# An antibody Fv against the Pam3 plug gp18 domain

The surface this antibody covers runs from the target's N-terminal strand, across neighbouring strands and charged loops, to its C-terminal tail. The target is a cyanophage baseplate Pam3 plug gp18 domain-containing protein from Morganellaceae. All structures and binding outcomes here are computed, not measured.

Target sequence: MIYKIPVSNEPIQEQLFTVFGMNLRLTLYYNQLSKGWQFDLFDANNNRMITQMQGLAVNAPSLIEKNLPFIFLLSDKSRFGINAIAQNELGERLLLYIVDKGVWHETIWQTA

Starting Fv: VH: QVQLQESGPGLVKPSQTLSLTCSFSGFSSSTKAVGSGWIRQPSGKGLEWLAYIFDRNLILFNPSLKSRLTISKDTSKNQVSLKITSVTAADTAVYFCAREYSDNREYWGQGTLVTVSS VL: DIQMTQSTSSLSASVGDRVTITCRASQRVYNLLAWYQQKPGKAVKLLIYYASRLQSGVPSRFSGSGSGTDYTLTISSLQQEDFATYFCQQEFLIPYTFGQGTKLEIK

Binder residues carry the prefix VH or VL, and residues without one belong to the target. Numbering is sequential along each chain, not by an antibody scheme. Each mutant is made from, and compared with, the reference: the best design so far, initially the starting Fv.

## CDR-L1 beside P6 and F17

Problem: How should the mutant with VL Y30N and VL E91P rank against the reference in binding?

Solution: Far below it, by prediction. VL Y30 rests against P6 and F17 and hydrogen-bonds to the T18 backbone, while VL E91 only grazes K4. The mutant cannot be placed reliably on the target, and this pair alone cannot tell us which substitution is responsible.

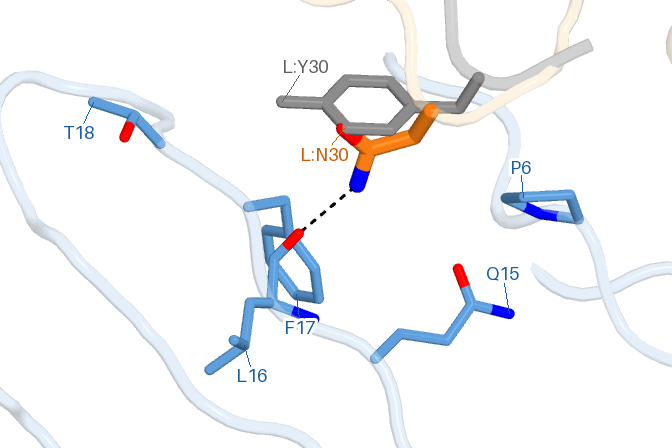
VL Y30N near P6, F17 and T18, with the old side chain gray, the new one orange and target residues blue. Each close-up shows one of several predicted models, with close polar atoms joined by dashes; only those that persist from model to model count as bonds in the text.

Problem: How would VL Y30K alone change the interaction?

Solution: It is predicted to weaken it greatly. Again no dependable bound arrangement emerges. Lysine is long and can donate hydrogen bonds, but its flexible, charged chain is probably a poor substitute for a flat ring against P6 and F17.

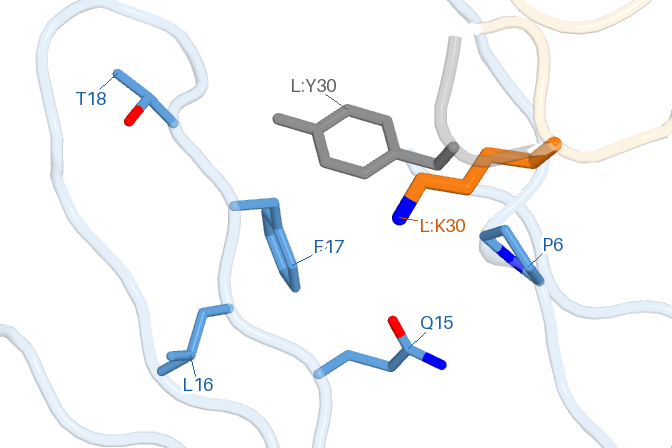
VL Y30K near P6, F17 and T18.

Problem: Weaker or stronger: the binder with VL Y30F?

Solution: Much weaker, in the prediction. Phenylalanine keeps the ring and drops only the hydroxyl, yet the binder's placement still becomes uncertain. This suggests that the hydrogen bond to the T18 backbone matters, with the ring holding the hydroxyl in position. The starting Fv remains the reference.

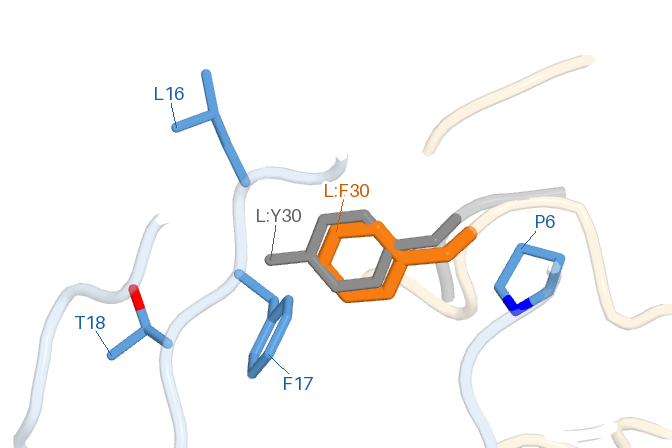
VL Y30F near P6, L16, F17 and T18.

## The VH loops around K77

Problem: If VH V34Y were adopted, would it be worth keeping?

Solution: Yes, predicted binding improves, and this becomes the reference. In CDR-H1, valine touches only K77, whereas tyrosine also reaches S78. The broader coverage plausibly helps, although neighbours shift too: VH F54 gains contact with K77, and VH N104 loses its hydrogen bond to that lysine.

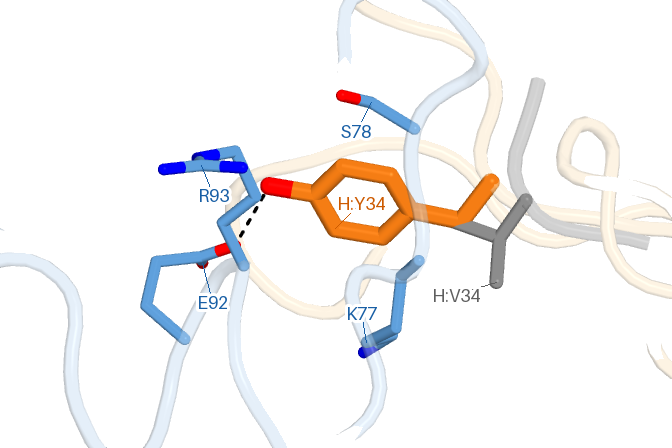
VH V34Y near K77, S78, E92 and R93.

Problem: Where should VH F54E rank against the reference?

Solution: Above it in predicted binding, so it is carried forward. In CDR-H2, phenylalanine lies against K77 and Y97. Glutamate keeps the K77 contact and hydrogen-bonds to S75 and, through its backbone, to W109. VH N57 also gains hydrogen bonds to N59, S75 and W109. An acceptor seems to suit this polar patch better than a hydrophobic ring.

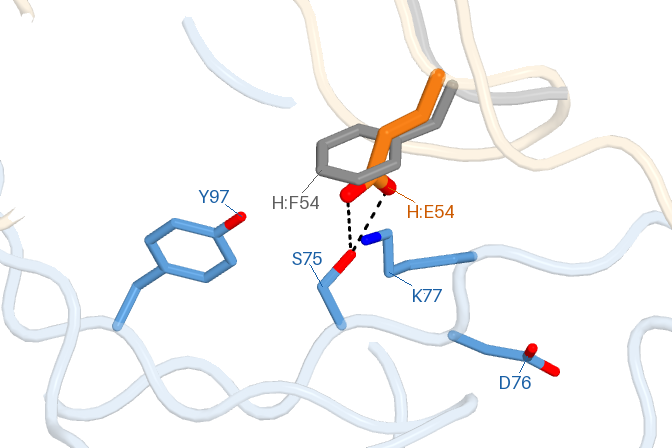
VH F54E near S75, D76, K77 and Y97.

Problem: How would VH E54F with VH R56D change the interaction?

Solution: They are expected to weaken it. The restored phenylalanine touches K77 but cannot bond to S75, and the hydrogen bonds VH N57 has just gained disappear. Aspartate contacts only R79, where arginine spans S78, R79 and G81. The decline agrees with the previous mutant, though the aspartate's share is unknown.

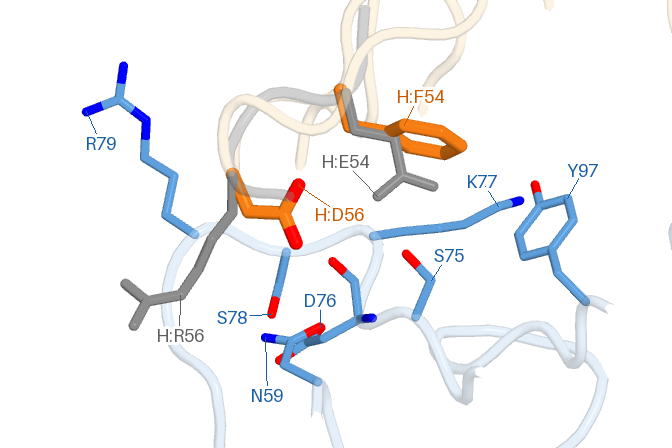
VH E54F and VH R56D near S75, K77, S78, R79 and Y97.

Problem: Weaker or stronger: the binder with VH N57G?

Solution: Neither, as modelled, and the reference stands. Asparagine's hydrogen bonds to N59, S75 and W109 go. In exchange, the glycine backbone and VH K73 bond to Q110, and VH E54 bonds to Y97. The gains may simply offset the losses.

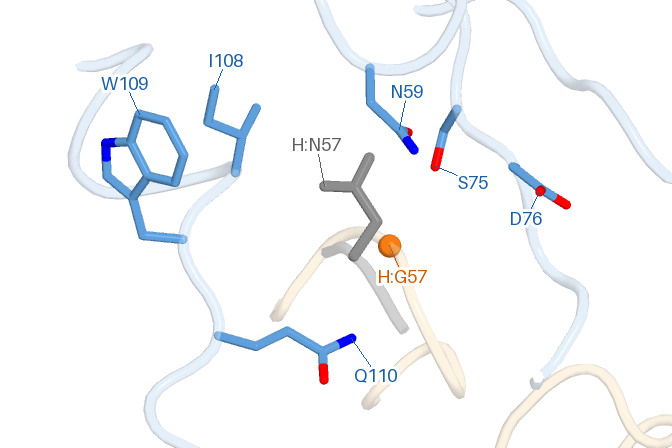
VH N57G near N59, S75, W109 and Q110.

Problem: Would VH Y34W with VL L93Y be worth keeping?

Solution: No, predicted binding declines. In the current reference, VH Y34 touches K77 and E92 and hydrogen-bonds to the latter. Tryptophan keeps the contacts without the bond. In CDR-L3, the new tyrosine covers M1 and I2 as well as Y3. The lost bond is a plausible cause, but neither substitution is tested alone.

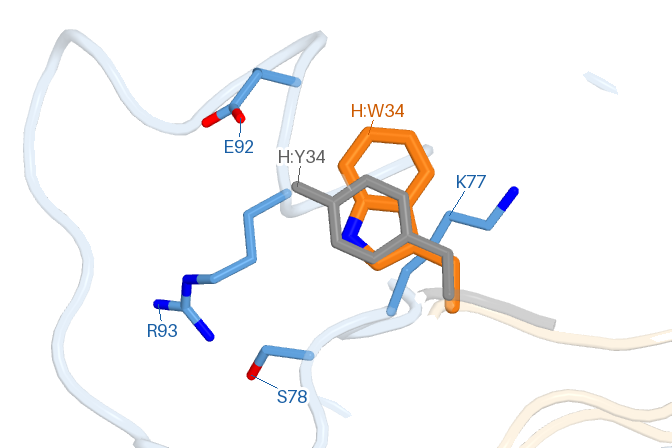
VH Y34W near K77, S78, E92 and R93.

## CDR-H3 and CDR-H2, from E89 to R79

Problem: How should the mutant with VH R56I and VH S102R rank?

Solution: Above the reference, by prediction, and both substitutions are carried forward. Isoleucine retains contact with S78 and R79 while removing a positive charge beside R79. In CDR-H3, serine hardly reaches E92, whereas arginine lies against it and forms a salt bridge with E89. Either improvement in charge matching could outweigh the bonds VH N57 loses to S75 and W109.

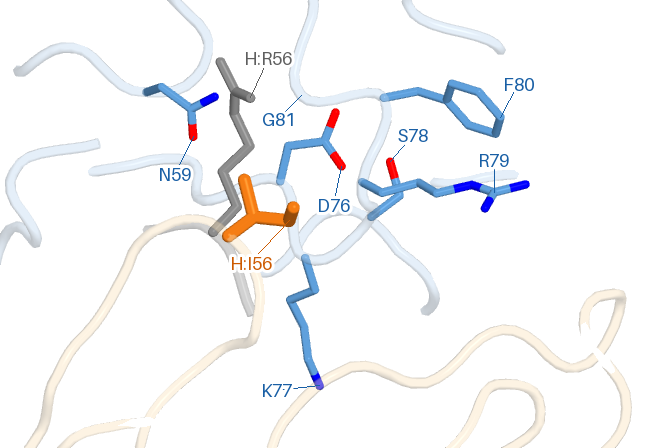
VH R56I near S78, R79 and G81.

Problem: What would VH R102Y with VL Y96H do to the interaction?

Solution: Weaken it, according to the prediction. Neither new side chain keeps a consistent hold on the target. The E89 salt bridge vanishes, and VH Y34 loses its contacts with E92 and R93. Since VL Y96 only brushes K4 and Y97 to begin with, the VH losses look the likelier cause, though that is not isolated.

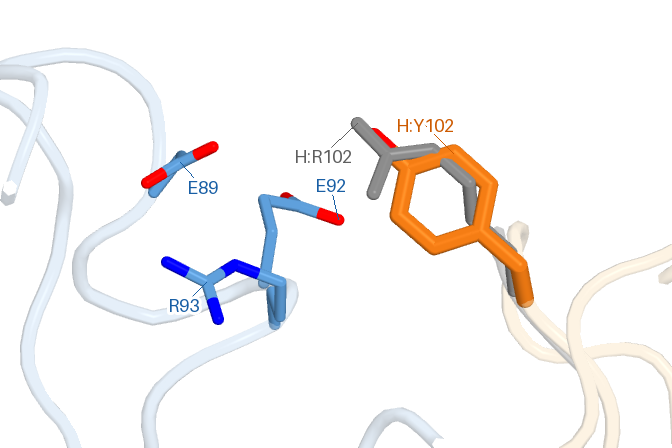
VH R102Y near E89, E92 and R93.

Problem: Weaker or stronger: the binder with VH R102K and VL Y96W?

Solution: Neither; computed binding is about level, and the reference stays. Lysine lacks the E89 salt bridge and only skims E92, while tryptophan settles against K4. A positive charge near the glutamates may be enough, or the tryptophan may make up for a loss.

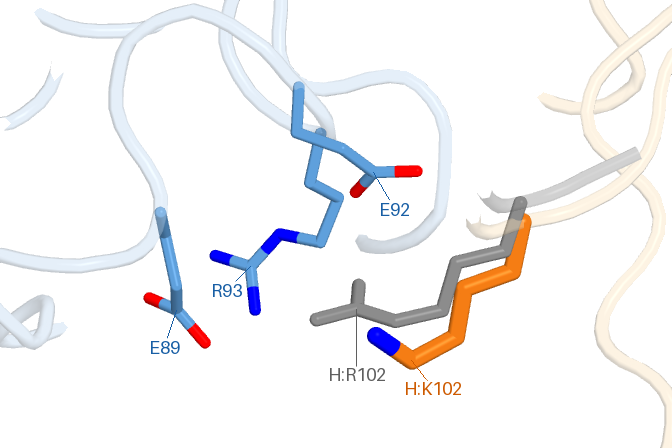
VH R102K near E89, E92 and R93.

Problem: If VH I56H and VL L93V were adopted, would they be worth keeping?

Solution: Not especially; predicted binding barely changes, and neither is retained. Histidine meets S78 and R79 just as isoleucine does. Valine keeps Y3 but gives up M1, which suggests that the M1 contact is dispensable.

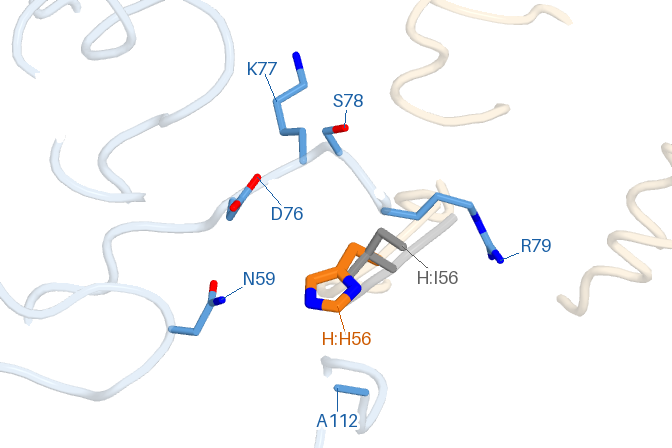
VH I56H near K77, S78 and R79.

Problem: Where should VH I56N with VH N57G rank?

Solution: Above the reference in modelled binding, and it takes over that role. The new asparagine hydrogen-bonds to S75 and the D76 backbone and touches W109. Its own backbone and that of VH D55 pair with the K77 backbone. Glycine keeps a backbone bond to Q110 but gives up those to N59 and D76. VH N57G alone is neutral in an earlier reference, so the gain may come from VH N56, perhaps with glycine making room for it.

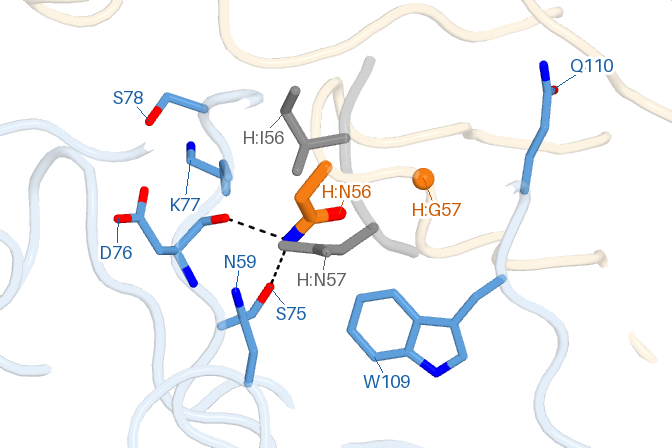
VH I56N and VH N57G near S75, D76, K77, W109 and Q110.

## Across the VH and VL faces

Problem: How would VH Y34T with VL Y30D change the interaction?

Solution: They are predicted to weaken it severely. Threonine keeps K77 but no longer reaches E92 or R93. Aspartate keeps P6 but loses F17 and the T18 hydrogen bond. VH Y52 gains a bond to K77, apparently too little compensation. Both shortened side chains may contribute to the decline.

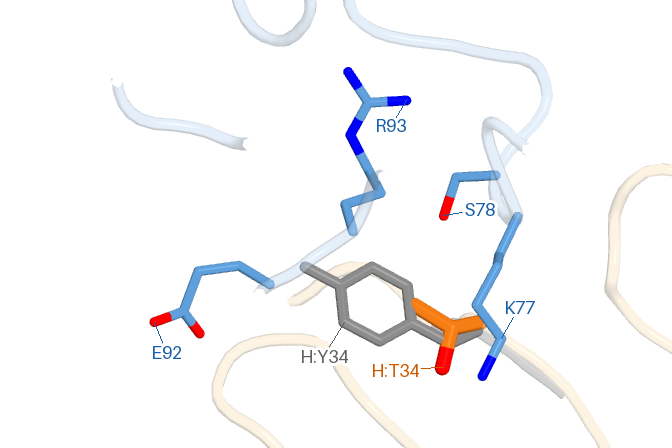
VH Y34T near K77, S78, E92 and R93.

Problem: Weaker or stronger: the binder with VL F92I?

Solution: Weaker, by prediction. Isoleucine preserves the Y3 contact and the backbone pairing with K4, so its own contacts do not explain the result. The cost may be indirect: VL Y30 loses its hold on F17 and T18, and VH K32 comes close to the like-charged R93.

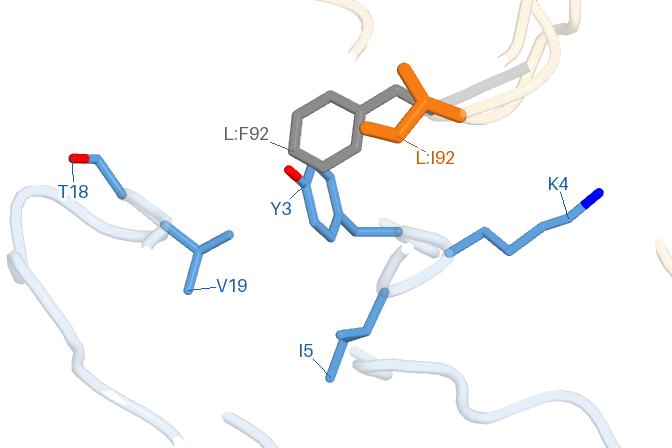
VL F92I near Y3, K4, T18 and V19.

Problem: Would VH L58I be worth keeping?

Solution: No, computed binding declines. Both isomers lie against W109, but VH D55 loses contact with S78, and VH I59 trades packing against I108 for Q110. Branching nearer the backbone may disturb the loop, although the contacts give no firm explanation.

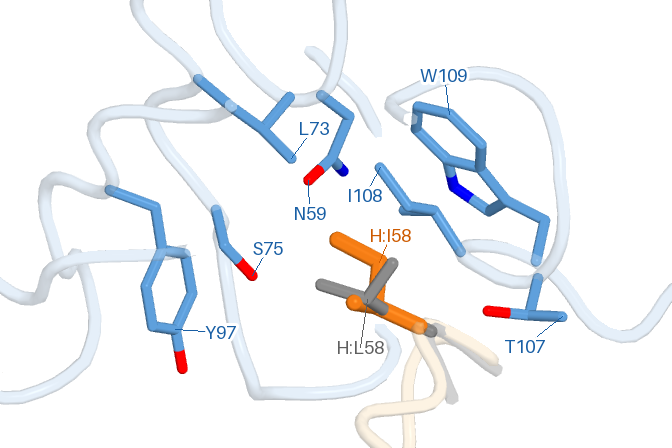
VH L58I near L73, Y97, I108 and W109.

Problem: How should the mutant with VL L32Y and VL Y96F rank?

Solution: About level with the reference in predicted binding, so it is not carried forward. The new tyrosine keeps K4 and P6, adds I5 and hydrogen-bonds to its backbone. Phenylalanine loses the faint contacts with K4 and Y97. The effects may cancel, or both may be small.

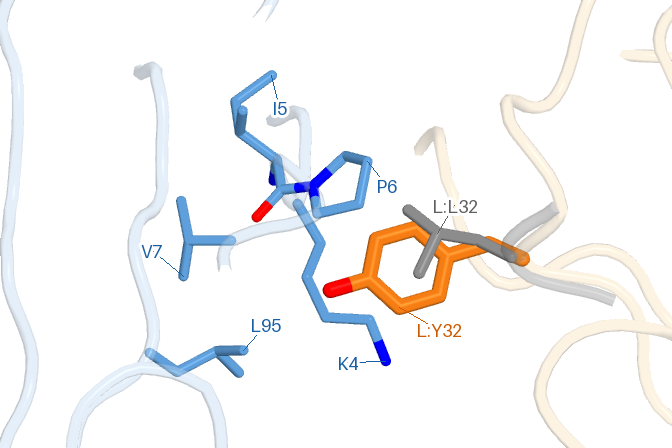
VL L32Y near K4, I5 and P6.

Problem: How would VH E54M with VL L93F change the interaction?

Solution: They are expected to weaken it. Methionine touches K77 and Y97 but lacks glutamate's hydrogen bonds to S75 and Y97, and VH L60 also loses Y97. Phenylalanine meets M1 and Y3 as leucine does. The missing polar bonds are the likelier cause, though the pair does not prove it.

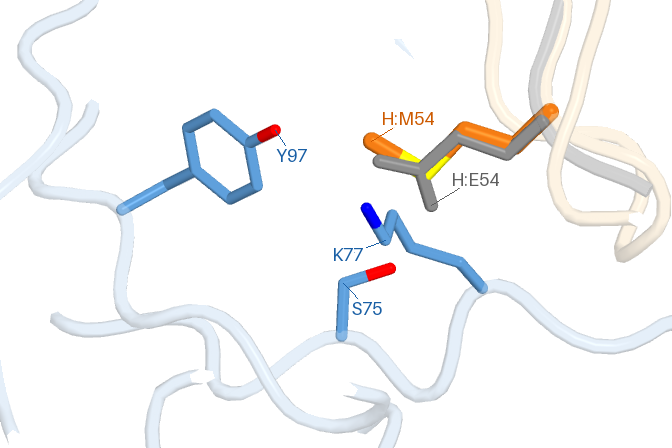
VH E54M near S75, K77 and Y97.

## The whole interface

The best design of the series carries VH V34Y, F54E, R56N, N57G and S102R, with VL unchanged. It is predicted to bind far better than the starting Fv, and its interface is modelled with confidence.

Final Fv: VH: QVQLQESGPGLVKPSQTLSLTCSFSGFSSSTKAYGSGWIRQPSGKGLEWLAYIEDNGLILFNPSLKSRLTISKDTSKNQVSLKITSVTAADTAVYFCAREYRDNREYWGQGTLVTVSS VL: DIQMTQSTSSLSASVGDRVTITCRASQRVYNLLAWYQQKPGKAVKLLIYYASRLQSGVPSRFSGSGSGTDYTLTISSLQQEDFATYFCQQEFLIPYTFGQGTKLEIK

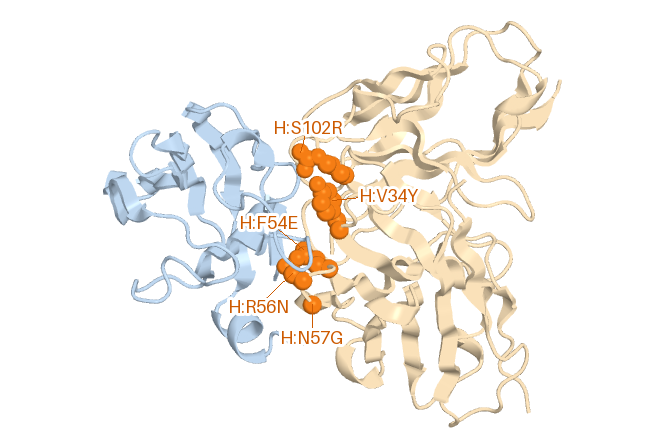
The final complex, with the target pale blue, the binder pale orange and side chains that differ from the start as orange spheres.

What does this target want from a binder? On the VL side, the predictions favor tyrosine at VL 30, with its ring against P6 and F17 and its hydroxyl at the T18 backbone. They also favor phenylalanine over isoleucine at VL 92, in a loop that pairs its backbone with I2 and K4.

Around S75 and K77, they favor hydrogen-bonding side chains: glutamate at VH 54, asparagine at VH 56 together with glycine at VH 57, and tyrosine at VH 34 spanning K77 and E92. Leucine is preferred to isoleucine at VH 58, beside W109. A positive residue at VH 102 appears to suit E89 and E92, although that evidence comes only from paired substitutions. VL 32, VL 93 and VL 96 seem to allow some variation, with the same caveat.

The predictions argue most strongly against replacing VL Y30, even with phenylalanine. They also disfavor small side chains at VH 34 and hydrophobic ones at VH 54, which keep contact with K77 but forgo the hydrogen bonds around it.